User: The target is an acyl carrier protein from Actinomycetes.

Target sequence: MNTPWDSRFEALVMRHVELGRDGGLRPDDDLLSHGLDSIAIVELVVSLEETYGIEIPDERLSQQSFTTPGVLWSVVSGLLRPETSREGVA

Starting nanobody, numbered sequentially along the chain: EVQLVESGGGLVQPGRSLTLSCAASGFTFPNIAMGWYRQAPGKQRELVAAILADMLLYADSVKGRFTISRDNAKNSIYLQMNSLRPEDTALYYCARLNLDPGIGGAVWGQGTQVTVSS

Co-folded model of the target and the binder:
Amino acid sequence: MNTPWDSRFEALVMRHVELGRDGGLRPDDDLLSHGLDSIAIVELVVSLEETYGIEIPDERLSQQSFTTPGVLWSVVSGLLRPETSREGVA
Amino acid sequence: EVQLVESGGGLVQPGRSLTLSCAASGFTFPNIAMGWYRQAPGKQRELVAAILADMLLYADSVKGRFTISRDNAKNSIYLQMNSLRPEDTALYYCARLNLDPGIGGAVWGQGTQVTVSS
Repeated sequence: MNTPWDSRFEALVMRHVELGRDGGLRPDDDLLSHGLDSIAIVELVVSLEETYGIEIPDERLSQQSFTTPGVLWSVVSGLLRPETSREGVA
Repeated sequence: EVQLVESGGGLVQPGRSLTLSCAASGFTFPNIAMGWYRQAPGKQRELVAAILADMLLYADSVKGRFTISRDNAKNSIYLQMNSLRPEDTALYYCARLNLDPGIGGAVWGQGTQVTVSS
């Protein structure tokens, strides 16, 4: 309820960064300084596409997209279908 | 039909350079993430370099030595490999990176062998 994402997003991001196992993922965590290197970025994108059943277009991605979980989630959530997001899809 | 044809591999001495090429056909090249992978004997295939949106991405082991580039007019990507080391020995594959149901997994050709040995 208090994060904009579900547990699947959190698990995928946490798998590819080393933030520790204490407080969970926060929207402003610095992913790039915590191990989200080039290999991890590619793997994370593939995992997100598979998990959410989406195709992330190149024009929706930039290095800024991977700076924090909040920015990354905004990309993913903007591509979700109505039944995978809340009912008030806009 | 989607085809990726790698070329440019060979046997070279340590410290030398090679340029790999990948000619793509069967899809619109601009705006498609592309990359180079390699597989050494007995090891799993690993990412070497990728172009993903505005990002040029490199495995740490090749950063500073390898450069990926794209020529959309020729539907091609390239991997400039400088300061080659014996551990760079591998079969190098070009790949389309977007998860497209029509691809059904990595699409690559036969690969091009790079062997770095004295």

Expert: All structures and outcomes here are computed predictions, with no experimental check.

User: What does D54E+M55I do in the binder's CDR2?

Expert: D54 only grazes target L61 and S62, while M55 rests against target S62, Q63 and F66. The pair is predicted to be deleterious, so the starting design stays. No reliable pose emerges. Branched isoleucine may fit less well than flexible methionine, but either substitution could be responsible.

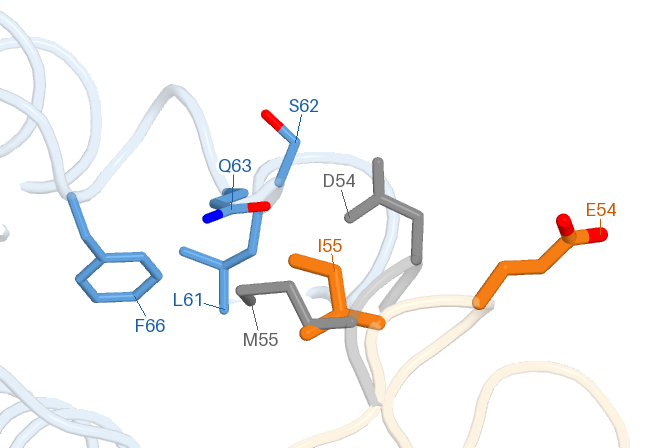
D54E+M55I laid onto the earlier design's pose near target L61, S62, Q63 and F66, with old side chains gray, new ones orange and target residues blue. Throughout, dashed lines are the polar contacts of just the one model drawn; a bond that most other predictions lack is treated as absent in the text.

User: What about L99Y in CDR3?

Expert: L99 lies against E49 and E50 on a target helix. Predicted binding is much stronger with tyrosine, making this the best design so far. Y99 keeps those contacts, reaches target G53 and adds a backbone hydrogen bond to E49. A broad ring with a polar tip probably suits this acidic surface better than leucine.

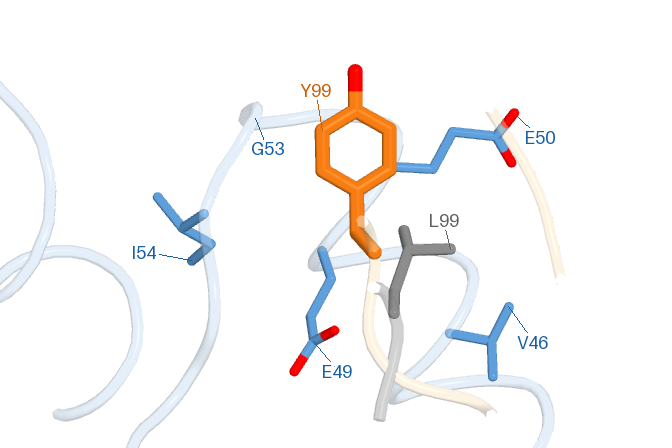
L99Y beside target V46, E49, E50 and G53.

User: And adding P30V+I32H in CDR1?

Expert: P30 has no persistent target contact, and I32 just brushes target E55. The combination is predicted to be neutral and is not kept. H32 hydrogen-bonds to E55 and binder D54 settles against target S62, while Y99 loses target G53. An exposed hydrogen bond may add little because water competes for it.

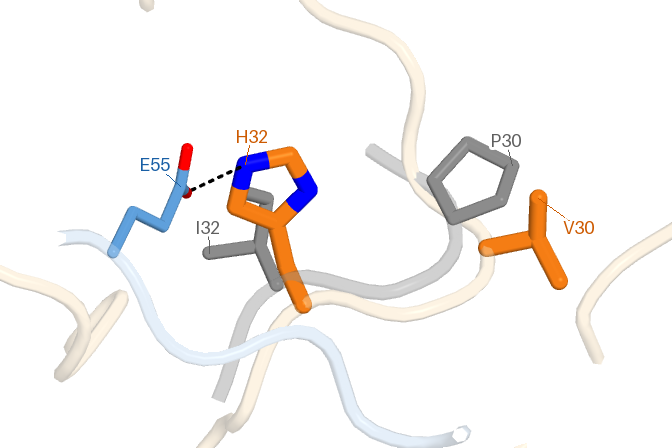
P30V+I32H with target E55.

User: How does A106L fare?

Expert: A106, in CDR3, makes no lasting contact with the target. This candidate is expected to be a stronger binder, and A106L is carried forward with L99Y. Leucine reaches V46 on the target helix, plausibly burying a hydrophobic surface that alanine cannot cover. Elsewhere, binder L52 gains target F66, and D54 meets target S62 and hydrogen-bonds to the backbone of target Q63. Binder L57 and Y99 lose target V42 and G53, respectively.

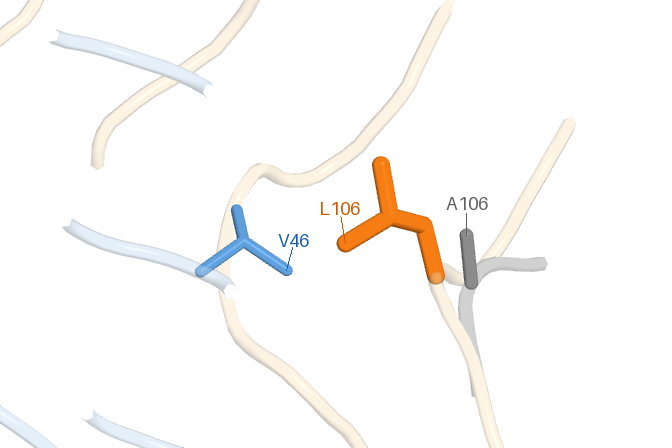
A106L beside target V46.

User: What does P30V do alone?

Expert: Binder P30 still has no regular partner on the target. Predicted binding is essentially unchanged, so proline stays. Valine finds no partner either, suggesting that this position lies outside the interface.

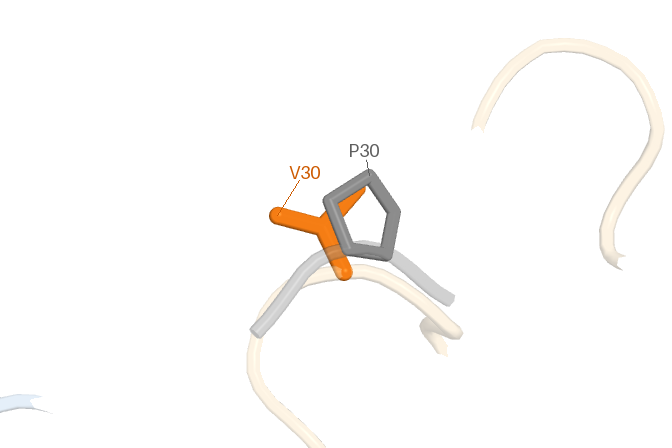
P30V, with no target residue close enough to draw.

User: What happens with L57Y in CDR2?

Expert: L57 sits against the target's helical S38 and I41. Tyrosine is predicted to be strongly deleterious and is dropped. The candidate has no dependable pose, so its contacts are unknown, but the ring may be too large for the space leucine occupies.

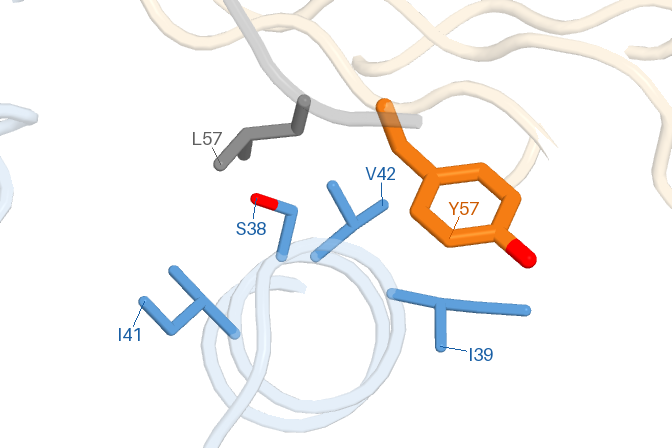
L57Y near target S38, I39, I41 and V42.

User: And I32R+L57N?

Expert: In the best design so far, I32 skims target D58, and L57 contacts target S38 and I41. Predicted binding is much weaker, so neither substitution is kept. R32 forms a salt bridge with target E55, N57 touches target S38 and V42 but not I41, and binder L52 loses target F66. Polar asparagine may suit this hydrophobic patch poorly, though its effect is not isolated.

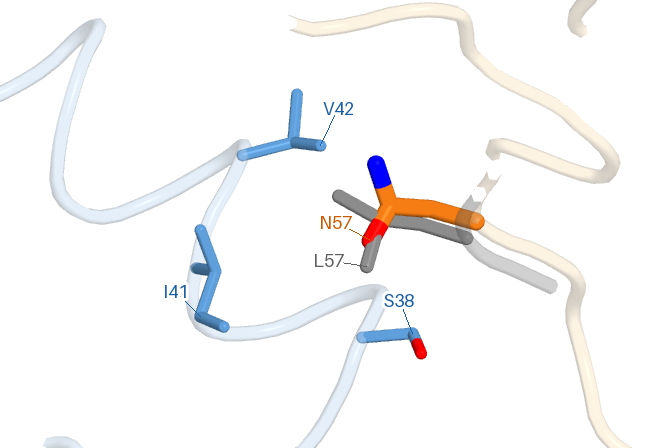
L57N with target S38, I41 and V42.

User: How about N98K+Y99H in CDR3?

Expert: N98 hydrogen-bonds to target E49 and leans on target E55. Y99 now covers target V46, E49 and E50, with its backbone bond to E49. The candidate is expected to be a far weaker binder and is set aside. K98 hardly reaches E55, and H99 retains only E50. Binder L52 also loses target V42 and F66, and A53 loses a backbone hydrogen bond to target D58. Letting go of E49 probably contributes, and the added positive charge does not compensate.

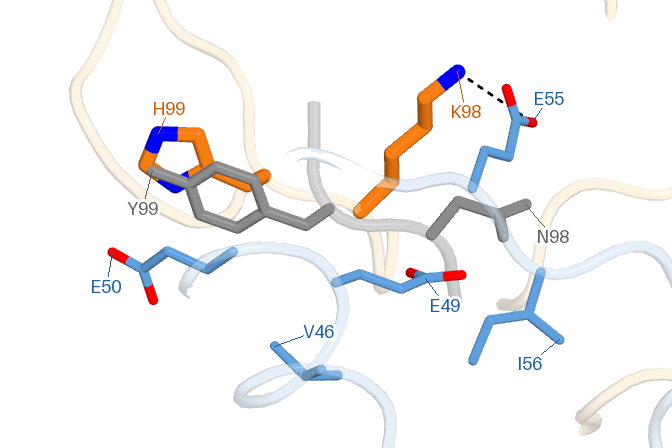
N98K+Y99H near target V46, E49, E50 and E55.

User: What does Y99N do?

Expert: It removes the ring spanning target V46, E49 and E50. This is predicted to be deleterious, so tyrosine remains. N99 keeps the contact and backbone bond with E49 but loses V46 and E50. Binder L52 and D54 also shed contacts, although L57 regains target V42 and N98 bonds to the backbone of target I56. Tyrosine's broad coverage therefore seems to matter beyond the backbone bond.

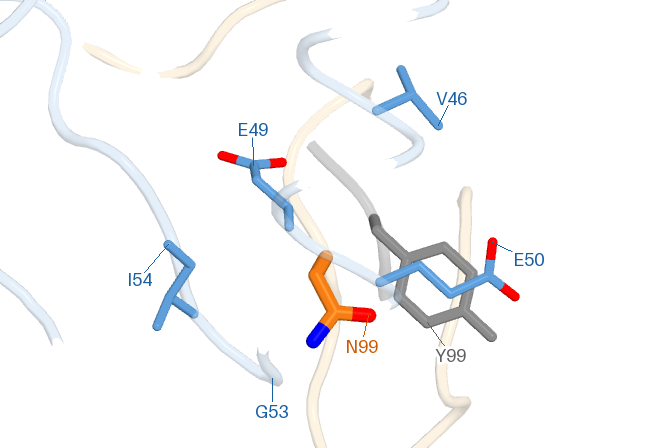
Y99N beside target V46, E49 and E50.

User: What about two arginines, I32R+N98R?

Expert: I32 lightly touches target D58, while N98 bonds to target E49 and contacts E55. Predicted binding is weaker, and the best design so far stands. R32 forms a salt bridge with target E49, and R98 another with E55. However, the asparagine's hydrogen bond is gone, as are the links from binder L52, A53 and D54 to target V42, D58 and S62, respectively. Charge pairing may come at the expense of CDR2's fit.

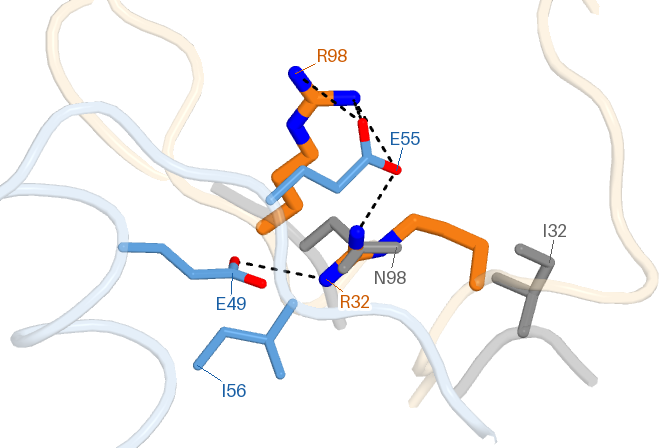
I32R+N98R with target E49, E55 and I56.

User: How does Y58Q+L97Y compare?

Expert: Y58 in CDR2 grazes target S38, and L97 in CDR3 presses against target V42. Together the substitutions are predicted to be highly deleterious, and both are discarded. No trustworthy pose is available to explain why. Crowding at binder position 97 is possible, but so is a cost from losing the Y58 ring.

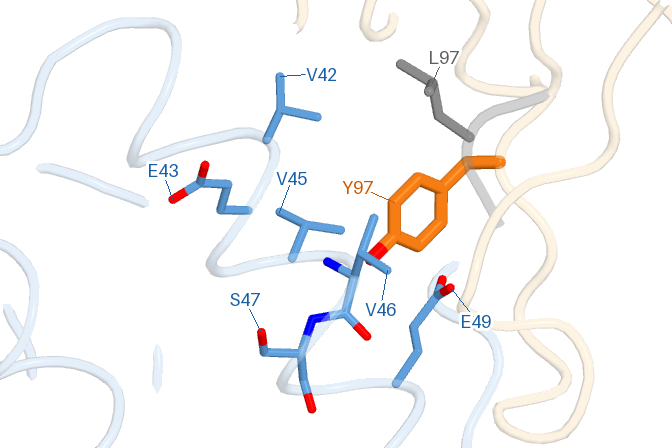
L97Y laid onto the earlier design's pose, near target V42, V45, V46 and E49.

User: And L97V?

Expert: This shortens the side chain that meets target V42. The substitution is predicted to be neutral, and leucine is retained. V97 makes only glancing contact with target V42 and V46, and binder L52 loses V42. The position apparently tolerates a smaller aliphatic residue despite looser packing.

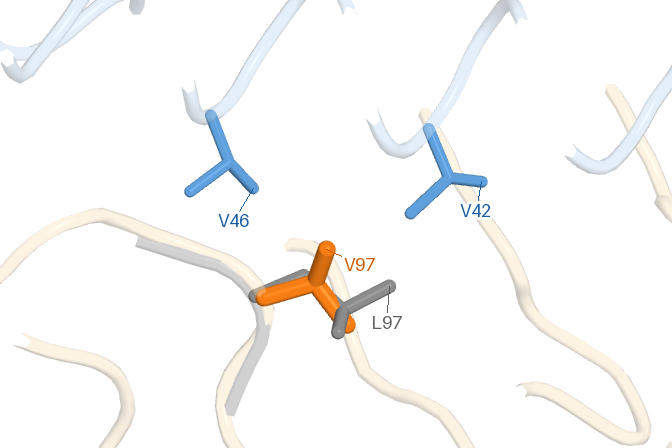
L97V with target V42 and V46.

User: What is the effect of N98Y?

Expert: N98 supplies a hydrogen bond to target E49 and lies against target E55. With tyrosine, the nanobody is expected to be a weaker binder, so asparagine stays. Y98 still contacts E55, but the E49 bond disappears, and binder L52 loses target V42. This single substitution suggests that asparagine's short amide is well placed for E49.

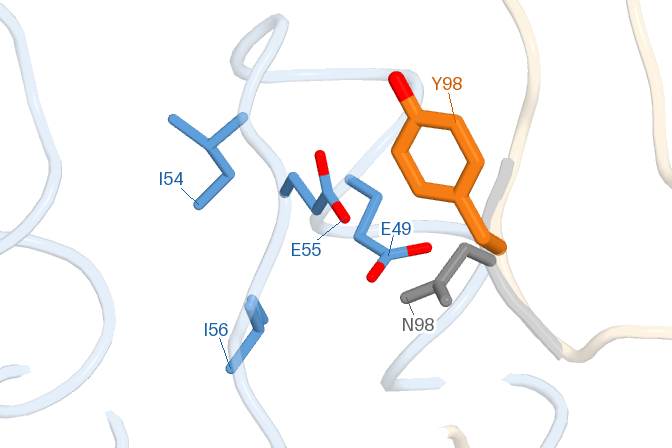
N98Y near target E49, E55 and I56.

User: What about N31H+I32H in CDR1?

Expert: Both N31 and I32 only brush target D58. The pair is predicted to be beneficial and joins the best design so far. H31 makes a backbone-to-backbone hydrogen bond with D58, and both rests on and hydrogen-bonds to target E59. H32 has only faint contact with target E55 and D58. The new bonds to this acidic stretch are a plausible explanation, but no candidate tests N31H alone, so the credit belongs to the pair.

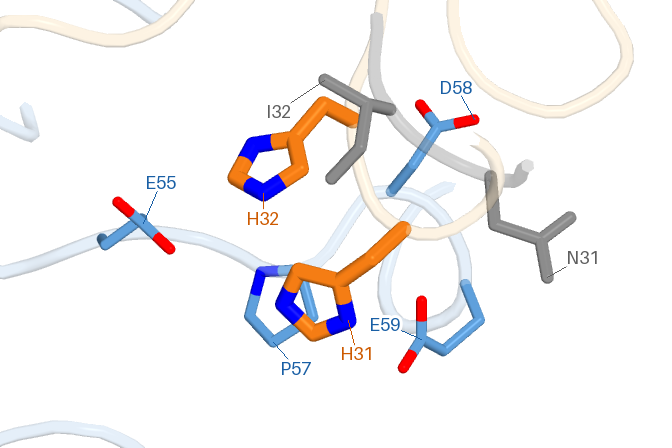
N31H+I32H with target E55, P57, D58 and E59.

User: How does L97W fare on that background?

Expert: L97 still sits against target V42. Predicted binding is far weaker with tryptophan, which is not adopted. W97 touches both V42 and V46 on the target, so the contacts alone do not explain the loss. Since valine is tolerated, the bulky ring may strain the fit against the helix.

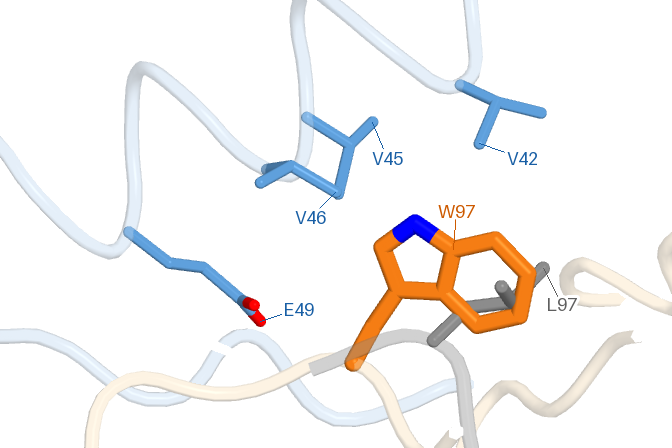
L97W beside target V42, V45, V46 and E49.

User: And Y58F+N98L?

Expert: Y58 now has a backbone hydrogen bond to target S38, while N98 bonds to target E49 and contacts both E49 and E55. This candidate is expected to be a weaker binder and is not kept. F58 preserves the backbone bond, but L98 retains only E55. Leucine's side chain cannot hydrogen-bond to E49, a likely cost that echoes N98Y, although Y58F may contribute.

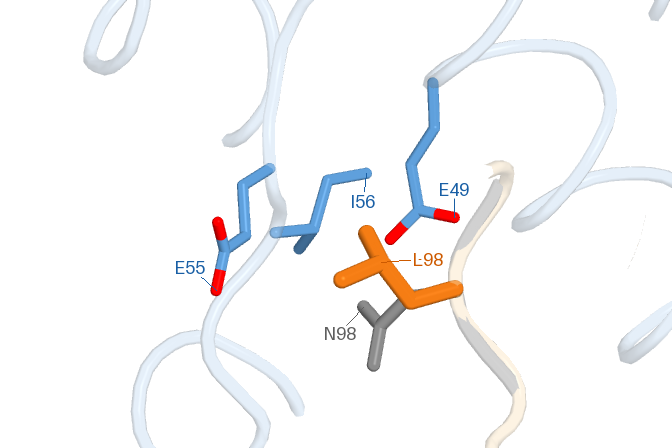
N98L with target E49, E55 and I56.

User: Which design is best overall, and what does this target want from a binder?

Expert: The best carries N31H+I32H+L99Y+A106L. Its predicted binding is much stronger than the starting design's, and its interface is modelled with confidence.

Final sequence: EVQLVESGGGLVQPGRSLTLSCAASGFTFPHHAMGWYRQAPGKQRELVAAILADMLLYADSVKGRFTISRDNAKNSIYLQMNSLRPEDTALYYCARLNYDPGIGGLVWGQGTQVTVSS

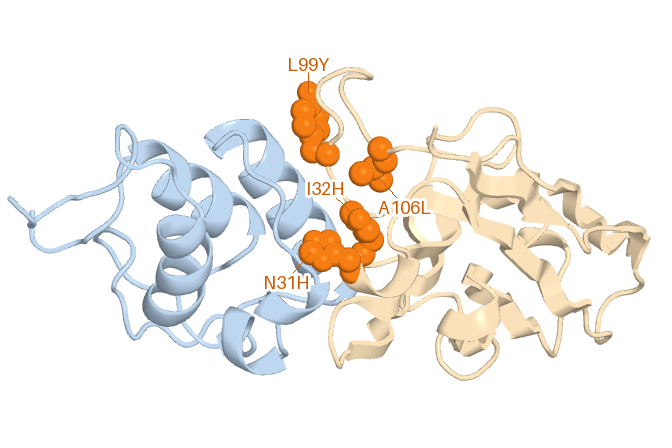
The whole final complex, with the target pale blue, the binder pale orange and side chains that differ from the start as orange spheres.

The predictions favor hydrophobic side chains over the target's I39, I41, V42, V46, L61 and F66, supplied by binder L47, L52, A53, M55, L57, L97 and L106. Among the residues tried, leucine is preferred at binder positions 57 and 106, while 97 accepts leucine or valine.

Around that patch, they favor a broad aromatic residue and well-placed hydrogen bonds. Binder Y99 covers target V46, E49 and E50, N98 bonds to E49, and H31, introduced with H32, engages target D58 and E59. Binder A53, D54 and Y58 add hydrogen bonds to target D58, Q63 and S38, respectively.

The predictions disfavor large rings at binder positions 57 and 97, a small residue at 99, and giving up the N98 hydrogen bond. Although the target surface is acidic, every candidate adding lysine or arginine, always within a pair of substitutions, has weaker predicted binding, so a salt bridge appears to be a poor trade for existing packing and hydrogen bonds.